Side-chain swaps in an antibody Fv against an NlpC/P60 domain-containing protein

The target is an NlpC/P60 domain-containing protein, or one domain of it: MKNLEAVQEALTWLGTPYHHQGRVKGVGVDCGTLICEVYEKVGLMDHLDPRPYPPDWHMHQMGERYLEHIRGVCFEVDGPPEPGDIVLYKIGKCVSHGAIVVEWPTIIHSYIHLGVILQDGTKGSLARRIAGFFRMKRLKK

The starting binder is an antibody Fv: VH: QVQLVQSGAEVKKPGASVKVSCKAFGYISTVELIHWVRQAPGQGLEWVGWIVPKYPVTKYAQKFQGRVTMTRDTSISTAYMELSRLRSDDTAVYYCARGNLLFDKMSQYVWGQGTMVTVSS VL: DIQMTQSPSSVSASVGDRVTIACRASQDISYYLNWYQQRPGKAPQLLIYAADKLQSGVPSRFSGSGSGTDFTLTINSLQPEDFATYYCQQHSYLHVTFGGGTKLEIK

Here is the predicted structure of the unmutated complex.
Amino acid sequence: MKNLEAVQEALTWLGTPYHHQGRVKGVGVDCGTLICEVYEKVGLMDHLDPRPYPPDWHMHQMGERYLEHIRGVCFEVDGPPEPGDIVLYKIGKCVSHGAIVVEWPTIIHSYIHLGVILQDGTKGSLARRIAGFFRMKRLKK
Amino acid sequence: QVQLVQSGAEVKKPGASVKVSCKAFGYISTVELIHWVRQAPGQGLEWVGWIVPKYPVTKYAQKFQGRVTMTRDTSISTAYMELSRLRSDDTAVYYCARGNLLFDKMSQYVWGQGTMVTVSS
Amino acid sequence: DIQMTQSPSSVSASVGDRVTIACRASQDISYYLNWYQQRPGKAPQLLIYAADKLQSGVPSRFSGSGSGTDFTLTINSLQPEDFATYYCQQHSYLHVTFGGGTKLEIK
Repeated sequence: MKNLEAVQEALTWLGTPYHHQGRVKGVGVDCGTLICEVYEKVGLMDHLDPRPYPPDWHMHQMGERYLEHIRGVCFEVDGPPEPGDIVLYKIGKCVSHGAIVVEWPTIIHSYIHLGVILQDGTKGSLARRIAGFFRMKRLKK
Repeated sequence: QVQLVQSGAEVKKPGASVKVSCKAFGYISTVELIHWVRQAPGQGLEWVGWIVPKYPVTKYAQKFQGRVTMTRDTSISTAYMELSRLRSDDTAVYYCARGNLLFDKMSQYVWGQGTMVTVSS
Repeated sequence: DIQMTQSPSSVSASVGDRVTIACRASQDISYYLNWYQQRPGKAPQLLIYAADKLQSGVPSRFSGSGSGTDFTLTINSLQPEDFATYYCQQHSYLHVTFGGGTKLEIK
């Protein structure tokens, strides 16, 4: 099943360092490029190269561009998220962080200073910041 | 708690392969993995790699790329490490150890008893 | 790969002594460092996790400290059963790396 293939692909990225705009397993990836690489690899998303994005993409605007693209390839889900879903978070003024659901509340994401790790997506710096759950349109219902 | 029981000692000739098993008793969650670690006589611990049995997903130390394969049989809760093209410096005790993938979770590693692999002509 | 440098490689000490063992990481690993005790012929046993948290069942004479790149294991009031080899282990980035070990010999 494609959603489980996405989770399996994401797990192969564990330990990749955080690098802004990085797209290379074992070398560097950010939270957005990880999602792009994983879902492209498994055929759920076409190649997306939003680079270069401005050096000041940071918290005020880049997240909204990212959310717009996610909405283009995903639909929002209202129920409990399933493996292979995307959770987005509002950090600061806009939606600026994303993660892949492994088995909710366990997520995998590239997090600044930590790189690609598994975490509880309801705790710590992510607590109370969930902006929505999303599922790839190319998955069957 | 969960026990890990490994297969028995092996004596091999250079050029052969060895497959060590590690059977887990008890529940293994989706966020748990099996490490393989070896220790040559009188030497320190050396990480060989890990497997996440559920999927599976593997990662190998660079030194062992191309010679090691880690697999599992989930129906009998067993992980395997196979090392090929053995040479005398592969003589070691090989341990499996269960760990946790959650970054914030402090978990007790559970170690198998070790499997002595001797490579001699 | 993250290199773990452990010192000293061996130490001789008497019962009742205080012993310290150092571990240095080649890059910042925050608090993601474990300490293990390995007695001859046995599998390693976890002593300290998260740099300074004592594992259940481990005597309080063991303590860990440090964060970032520099870490220390301390054994207060050394006992005869403490002769063993001690390893630090990092698990930042899941490319698990061990220190070279410190052999503690009781005089």

Binder residues are marked VH or VL and numbered sequentially along each chain. All structures and effects on binding come from computation, and none has been measured.

The site joins a target helix bearing Val7, Gln8, Leu11 and Thr12, a loop bearing Leu14 and Gly15, and strand residues from Leu114 to Gln119. Initially, VH Tyr55, Pro56 and Val57 in CDR-H2 meet the helix, VL Tyr93 and Leu94 in CDR-L3 meet the loop, and VH Leu101, Leu102 and Phe103 in CDR-H3 cover the strand. VH Thr30 hydrogen-bonds to target Glu103.

The first variant, VH Tyr55Glu, is expected to be a much weaker binder. The tyrosine lies against target Val7, Gln8 and Leu11, and with glutamate the complex cannot be modelled reliably. A charge probably suits this largely nonpolar patch poorly. The starting design remains the baseline, the design on which the next variant is built and against which it is judged.

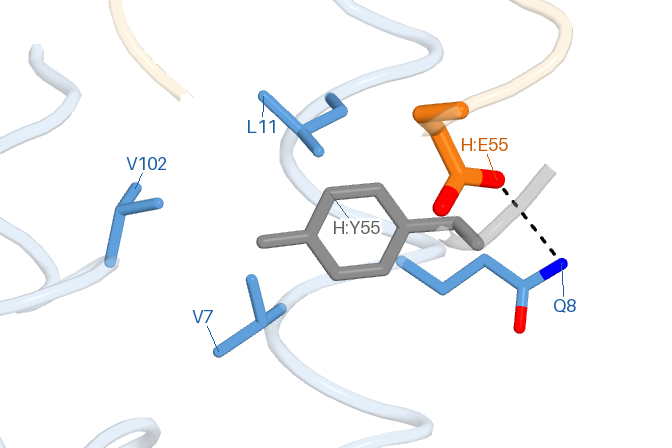
VH Tyr55Glu is shown with target Val7, Gln8 and Leu11, with the old side chain gray, the new one orange and target residues blue. Only one of the repeated predictions is pictured each time, with dashes for its possible hydrogen bonds; the text goes by what most predictions agree on, which may be fewer bonds.

VL Ser92Leu is a predicted gain and enters the baseline. Serine has no lasting contact, whereas leucine grazes target His113. The benefit may be indirect: VH Trp50 now meets target Leu14, VL Tyr32 meets Leu114, and VL Tyr93 reaches Pro17. Meanwhile VH Thr30 loses its hydrogen bond, and VH Tyr55 leaves target Val7 and Gln8.

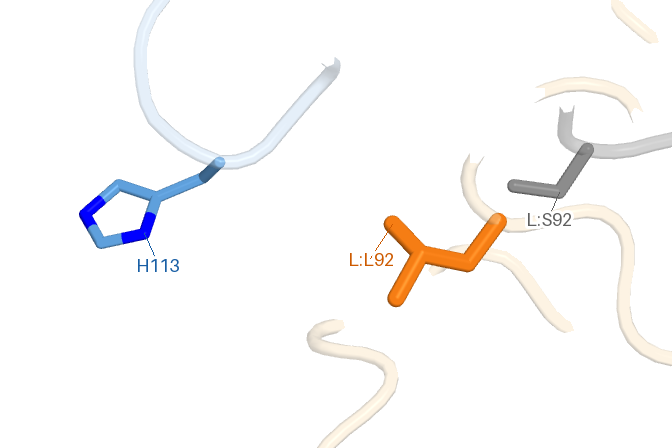
VL Ser92Leu is shown with target His113.

Combining VH Tyr55Ser, Lys59Leu and Phe103Met with VL Tyr32Met is computed to be very unfavorable. VH Ser55 hydrogen-bonds to target Gln8 but gives up packing against Leu11 and Val102. Both methionines only skim the strand where the rings sat, VH Leu59 makes no steady contact, and the binder shifts. Removing three aromatic side chains plausibly costs too much packing, though no single swap can be blamed.

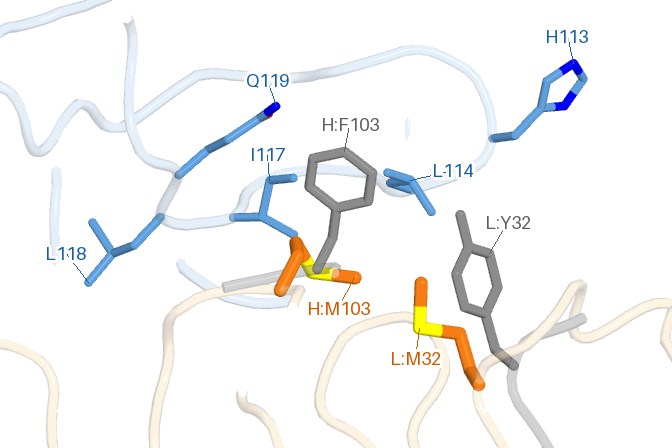
VH Phe103Met and VL Tyr32Met are shown with target Leu114, Ile117 and Leu118.

VH Val52Ile is computed to be neutral. The extra carbon brings a light touch on target Leu14, where valine has none. VH Thr30 regains its hydrogen bond, but VL Leu94 loses target Gly15, so small changes may cancel. The baseline keeps valine.

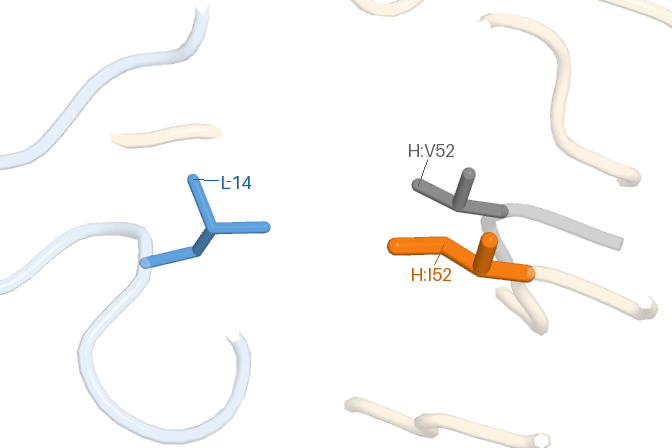
VH Val52Ile is shown with target Leu14.

Together, VH Val31Ile, Phe103Val and Ser107Gly and VL Leu92Gly are expected to hurt. The smaller VH Val103 keeps target Ile117 but loses Leu114, and VL Tyr93 loses target Pro17 and Gly115. VH position 31 still meets target Leu118, and VH position 107 has no steady contact either way. Trimming VH Phe103 and VL Leu92 is a likely, though unseparated, cause.

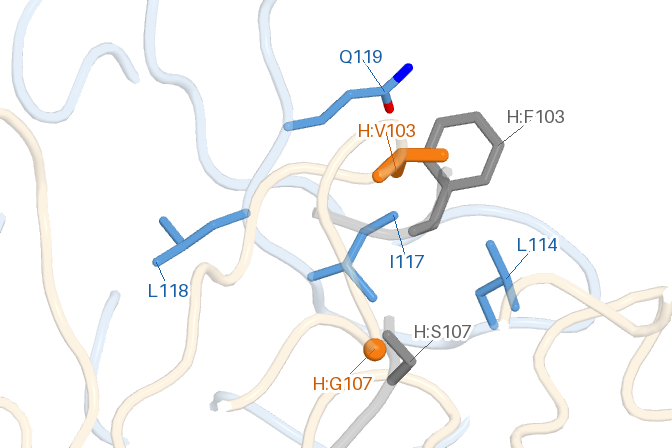
VH Phe103Val and Ser107Gly are shown with target Leu114, Ile117 and Leu118.

On its own, VH Val31Ile leaves predicted binding about the same and is not kept. Valine's packing against target Leu118 becomes lighter contact with Thr106 and Leu118, while VH Leu102 picks up Leu118. This suggests that the preceding loss depends on the other swaps.

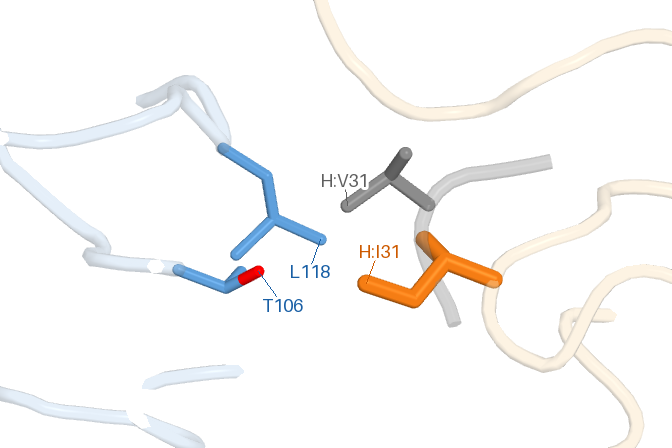
VH Val31Ile is shown with target Thr106 and Leu118.

A variant carrying VH Trp50Tyr, Tyr55Asn and Leu102Val with VL Leu92Trp gives a large predicted loss. The original residues contact target Leu14, Leu11 and Val102, Gln119, and His113, respectively, so much of the interface is altered at once. No dependable structure emerges to show which change matters.

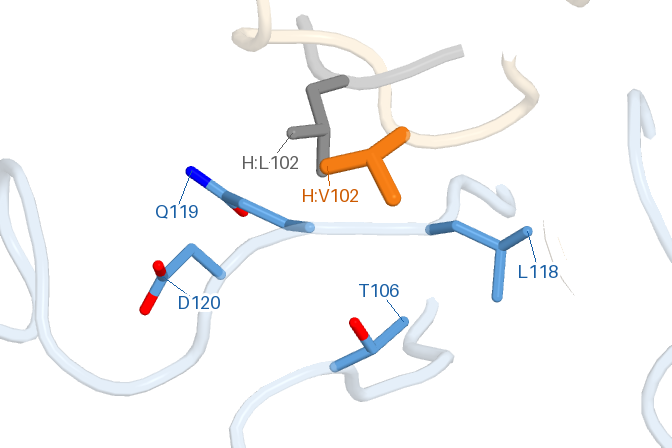
VH Leu102Val is shown with target Leu118 and Gln119.

VL Tyr93Asp is expected to hurt badly. Tyrosine rests against target Pro17, Leu114 and Gly115. Aspartate instead sits at Gly15 and hydrogen-bonds with the backbone there and at Thr16, while VH Trp50 loses target Leu14. The new bonds apparently cannot repay the lost ring packing and the cost of drawing a carboxylate out of water.

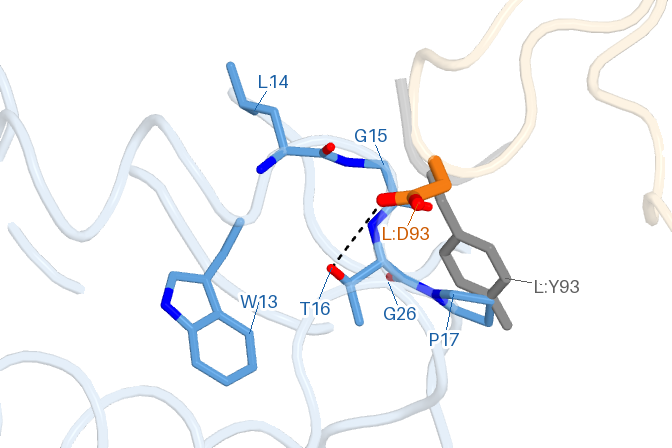
VL Tyr93Asp is shown with target Gly15, Thr16 and Pro17, with the old binder laid onto the new pose.

VH Glu32Tyr, Leu101Val and Lys105Glu, made with VL Tyr32Leu, are computed to be favorable, and all four join the baseline. VH Glu105 forms a salt bridge with target Lys123, which the original lysine would tend to repel. VH Val101 and VL Leu32 preserve contact with target Leu118 and Leu114, respectively, and VH Leu102 gains Leu118. VH position 32 has no steady contact before or after. The charge reversal is an appealing explanation, but it is not tested alone.

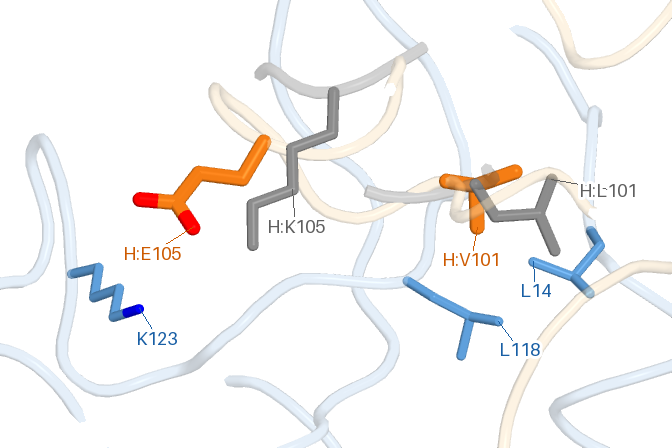
VH Leu101Val and Lys105Glu are shown with target Leu14, Leu118 and Lys123.

With VH Val57Tyr, the Fv is expected to be a weaker binder. Valine only brushes target Leu11, whereas tyrosine covers Leu11, Thr12 and Leu14 and hydrogen-bonds to the Thr12 backbone. However, VH Leu102 loses target Leu118 and VH Phe103 loses Ile117. Extra bulk at the helix may loosen CDR-H3 on the strand, so a locally richer contact can mislead.

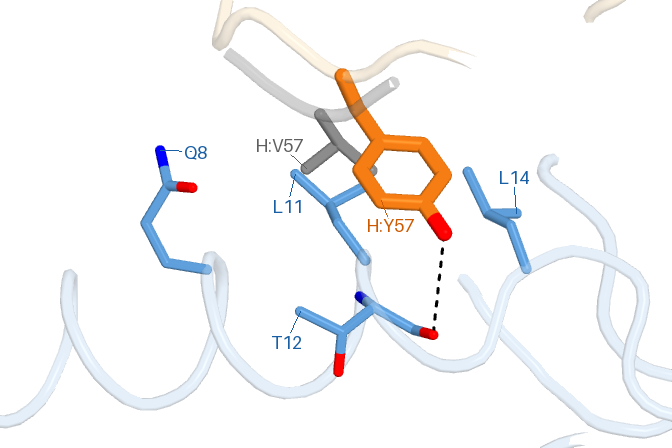
VH Val57Tyr is shown with target Leu11, Thr12 and Leu14.

VH Leu102Lys and Asp104Thr plus VL Tyr31Lys and Tyr93Leu produce a large predicted loss. The binder shifts, and VH Lys102 only skims target Leu118 and Gln119, where leucine was well seated. VL Leu93 bonds to the backbone of target Gly15 and meets Gly26, but abandons Pro17, Leu114 and Gly115. VL Lys31 finds no steady partner. New contacts, including those of VH Thr104 with target Leu14 and Leu118, seem unable to compensate.

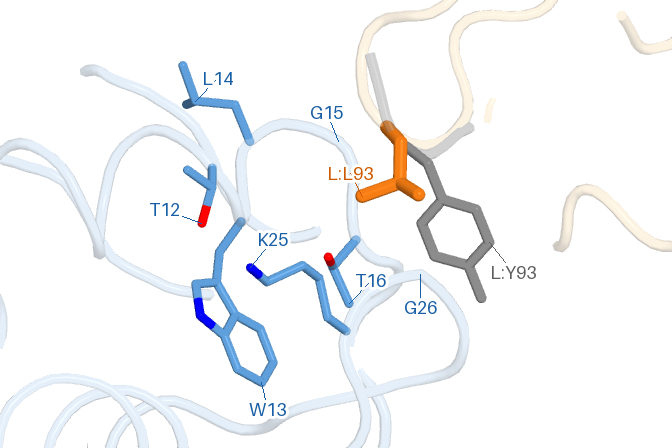
VL Tyr93Leu is shown with target Gly15 and Gly26, with the old binder laid onto the new pose.

VH Val52Ile, tried on the current baseline, is expected to help and is carried forward. Isoleucine lightly contacts target Leu14 and Leu118, which valine does not, and the VH Pro56 backbone gains a hydrogen bond to target Gln8. Some packing is lost elsewhere, so the contacts explain the result only partly. The same swap was neutral earlier, which suggests that its value depends on the surrounding residues.

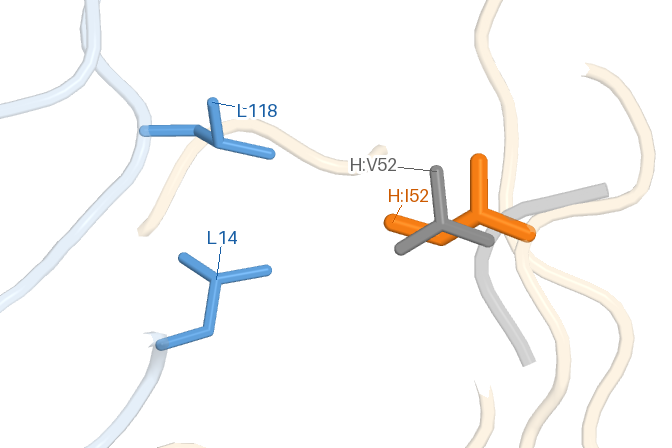
VH Val52Ile is shown with target Leu14 and Leu118.

VH Tyr55Met is computed to be strongly unfavorable. Methionine keeps target Leu11 but loses Val7. Since a nonpolar replacement fares badly, as glutamate did, hydrophobicity alone seems insufficient. The helix may need the broad, rigid shape of tyrosine.

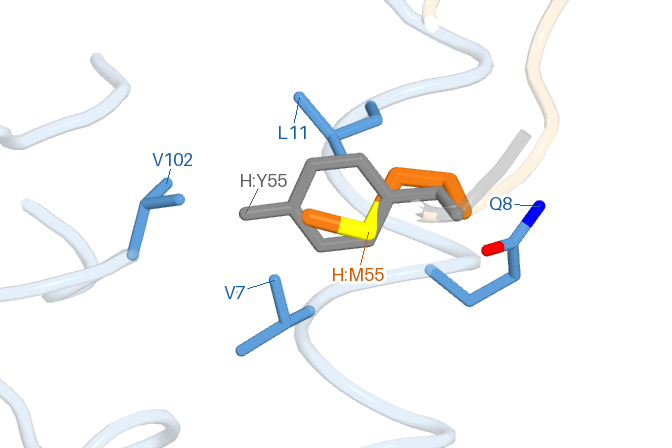
VH Tyr55Met is shown with target Val7, Gln8 and Leu11.

The variant with VH Trp50Gln, Tyr55Phe and Leu102Phe and VL Tyr93Val is expected to be a far weaker binder. It removes the rings that meet target Leu14 and Pro17 and alters the side chains at Leu11 and Gln119. Its placement on the target is too uncertain to interpret, and with four swaps it cannot tell us whether the VH Tyr55 hydroxyl matters.

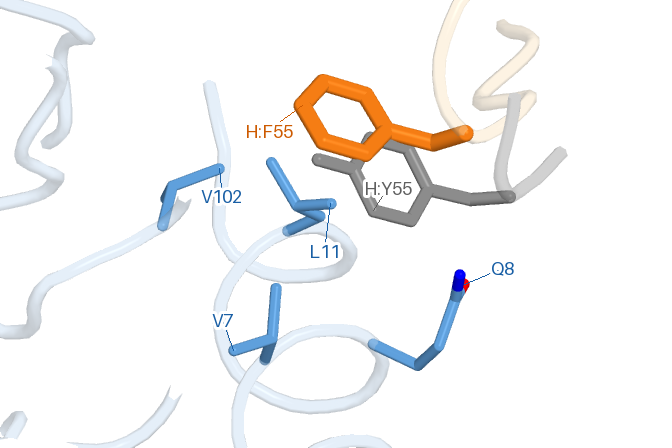
VH Tyr55Phe is shown with target Val7, Gln8 and Leu11.

VH Thr30Lys, Val31Arg and Val57Phe with VL Leu94Ile amount to a large predicted loss. In the baseline, the first two residues contact target Glu103, while the others meet Leu11 and Leu14. Positive charges near a glutamate look attractive, yet the variant has no reliable bound structure. Crowding by longer side chains is possible, but there are no contacts to confirm it.

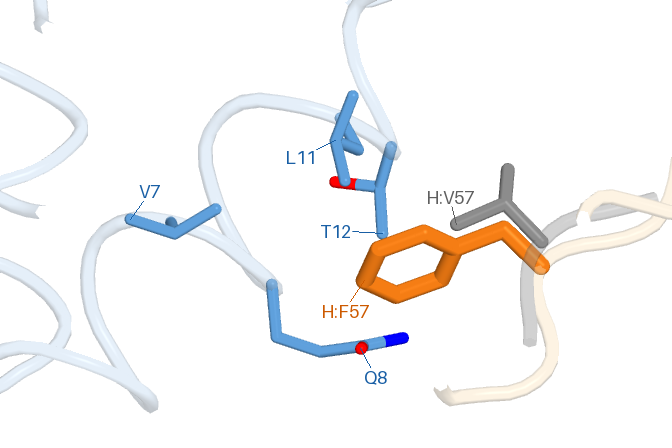
VH Val57Phe is shown with target Gln8, Leu11 and Thr12, with the variant laid onto the earlier design's pose.

VL Leu94Phe brings a predicted gain and is kept. Leucine rests on target Leu14, while phenylalanine holds that contact and extends to Ile117 and Leu118. The larger ring probably fills the nonpolar space between loop and strand. VH Tyr55 also regains target Gln8, although a salt bridge from VH Lys54 to target Glu103 disappears.

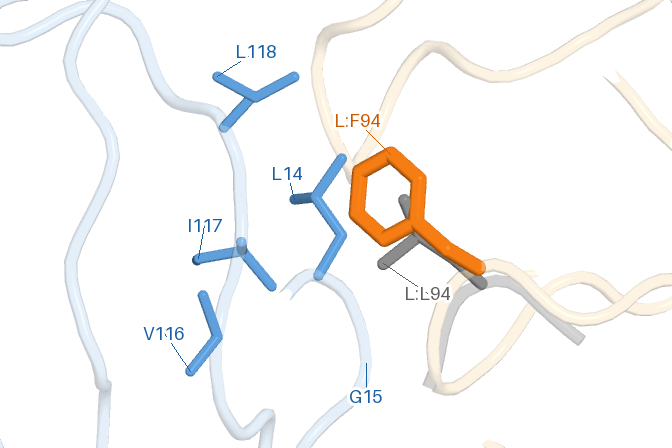
VL Leu94Phe is shown with target Leu14, Ile117 and Leu118.

This baseline is the best design overall and is expected to be a much stronger binder than the start, with a confidently modelled interface. It carries VH Glu32Tyr, Val52Ile, Leu101Val and Lys105Glu, and VL Tyr32Leu, Ser92Leu and Leu94Phe.

Its sequence is: VH: QVQLVQSGAEVKKPGASVKVSCKAFGYISTVYLIHWVRQAPGQGLEWVGWIIPKYPVTKYAQKFQGRVTMTRDTSISTAYMELSRLRSDDTAVYYCARGNVLFDEMSQYVWGQGTMVTVSS VL: DIQMTQSPSSVSASVGDRVTIACRASQDISYLLNWYQQRPGKAPQLLIYAADKLQSGVPSRFSGSGSGTDFTLTINSLQPEDFATYYCQQHLYFHVTFGGGTKLEIK

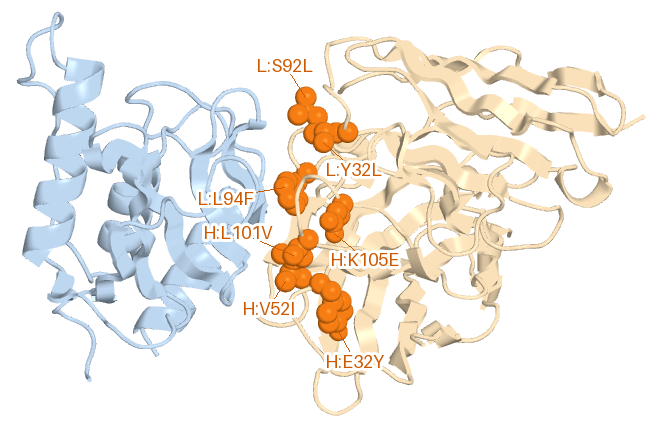
The final complex is shown with the target pale blue, the binder pale orange and side chains that differ from the start as orange spheres.

Against this target, the predictions favor aromatic and aliphatic packing spread across helix, loop and strand. Single swaps support VH Tyr55 against target Val7, Gln8 and Leu11, VL Tyr93 against Gly15, Pro17 and Leu114, and VL Phe94 across Leu14, Ile117 and Leu118. They also support leucine at VL 92 and, depending on context, isoleucine at VH 52. Grouped swaps give less direct support for keeping VH Trp50 on target Leu14, VH Leu102 and Phe103 along the strand, and an acidic residue at VH 105 near target Lys123, although that salt bridge is not among the final model's contacts.

The predictions argue against replacing VH Tyr55 or VL Tyr93 with small, charged or flexible side chains, and against a bulky ring at VH 57. An added hydrogen bond appears to be a poor trade when it costs packing elsewhere on the site.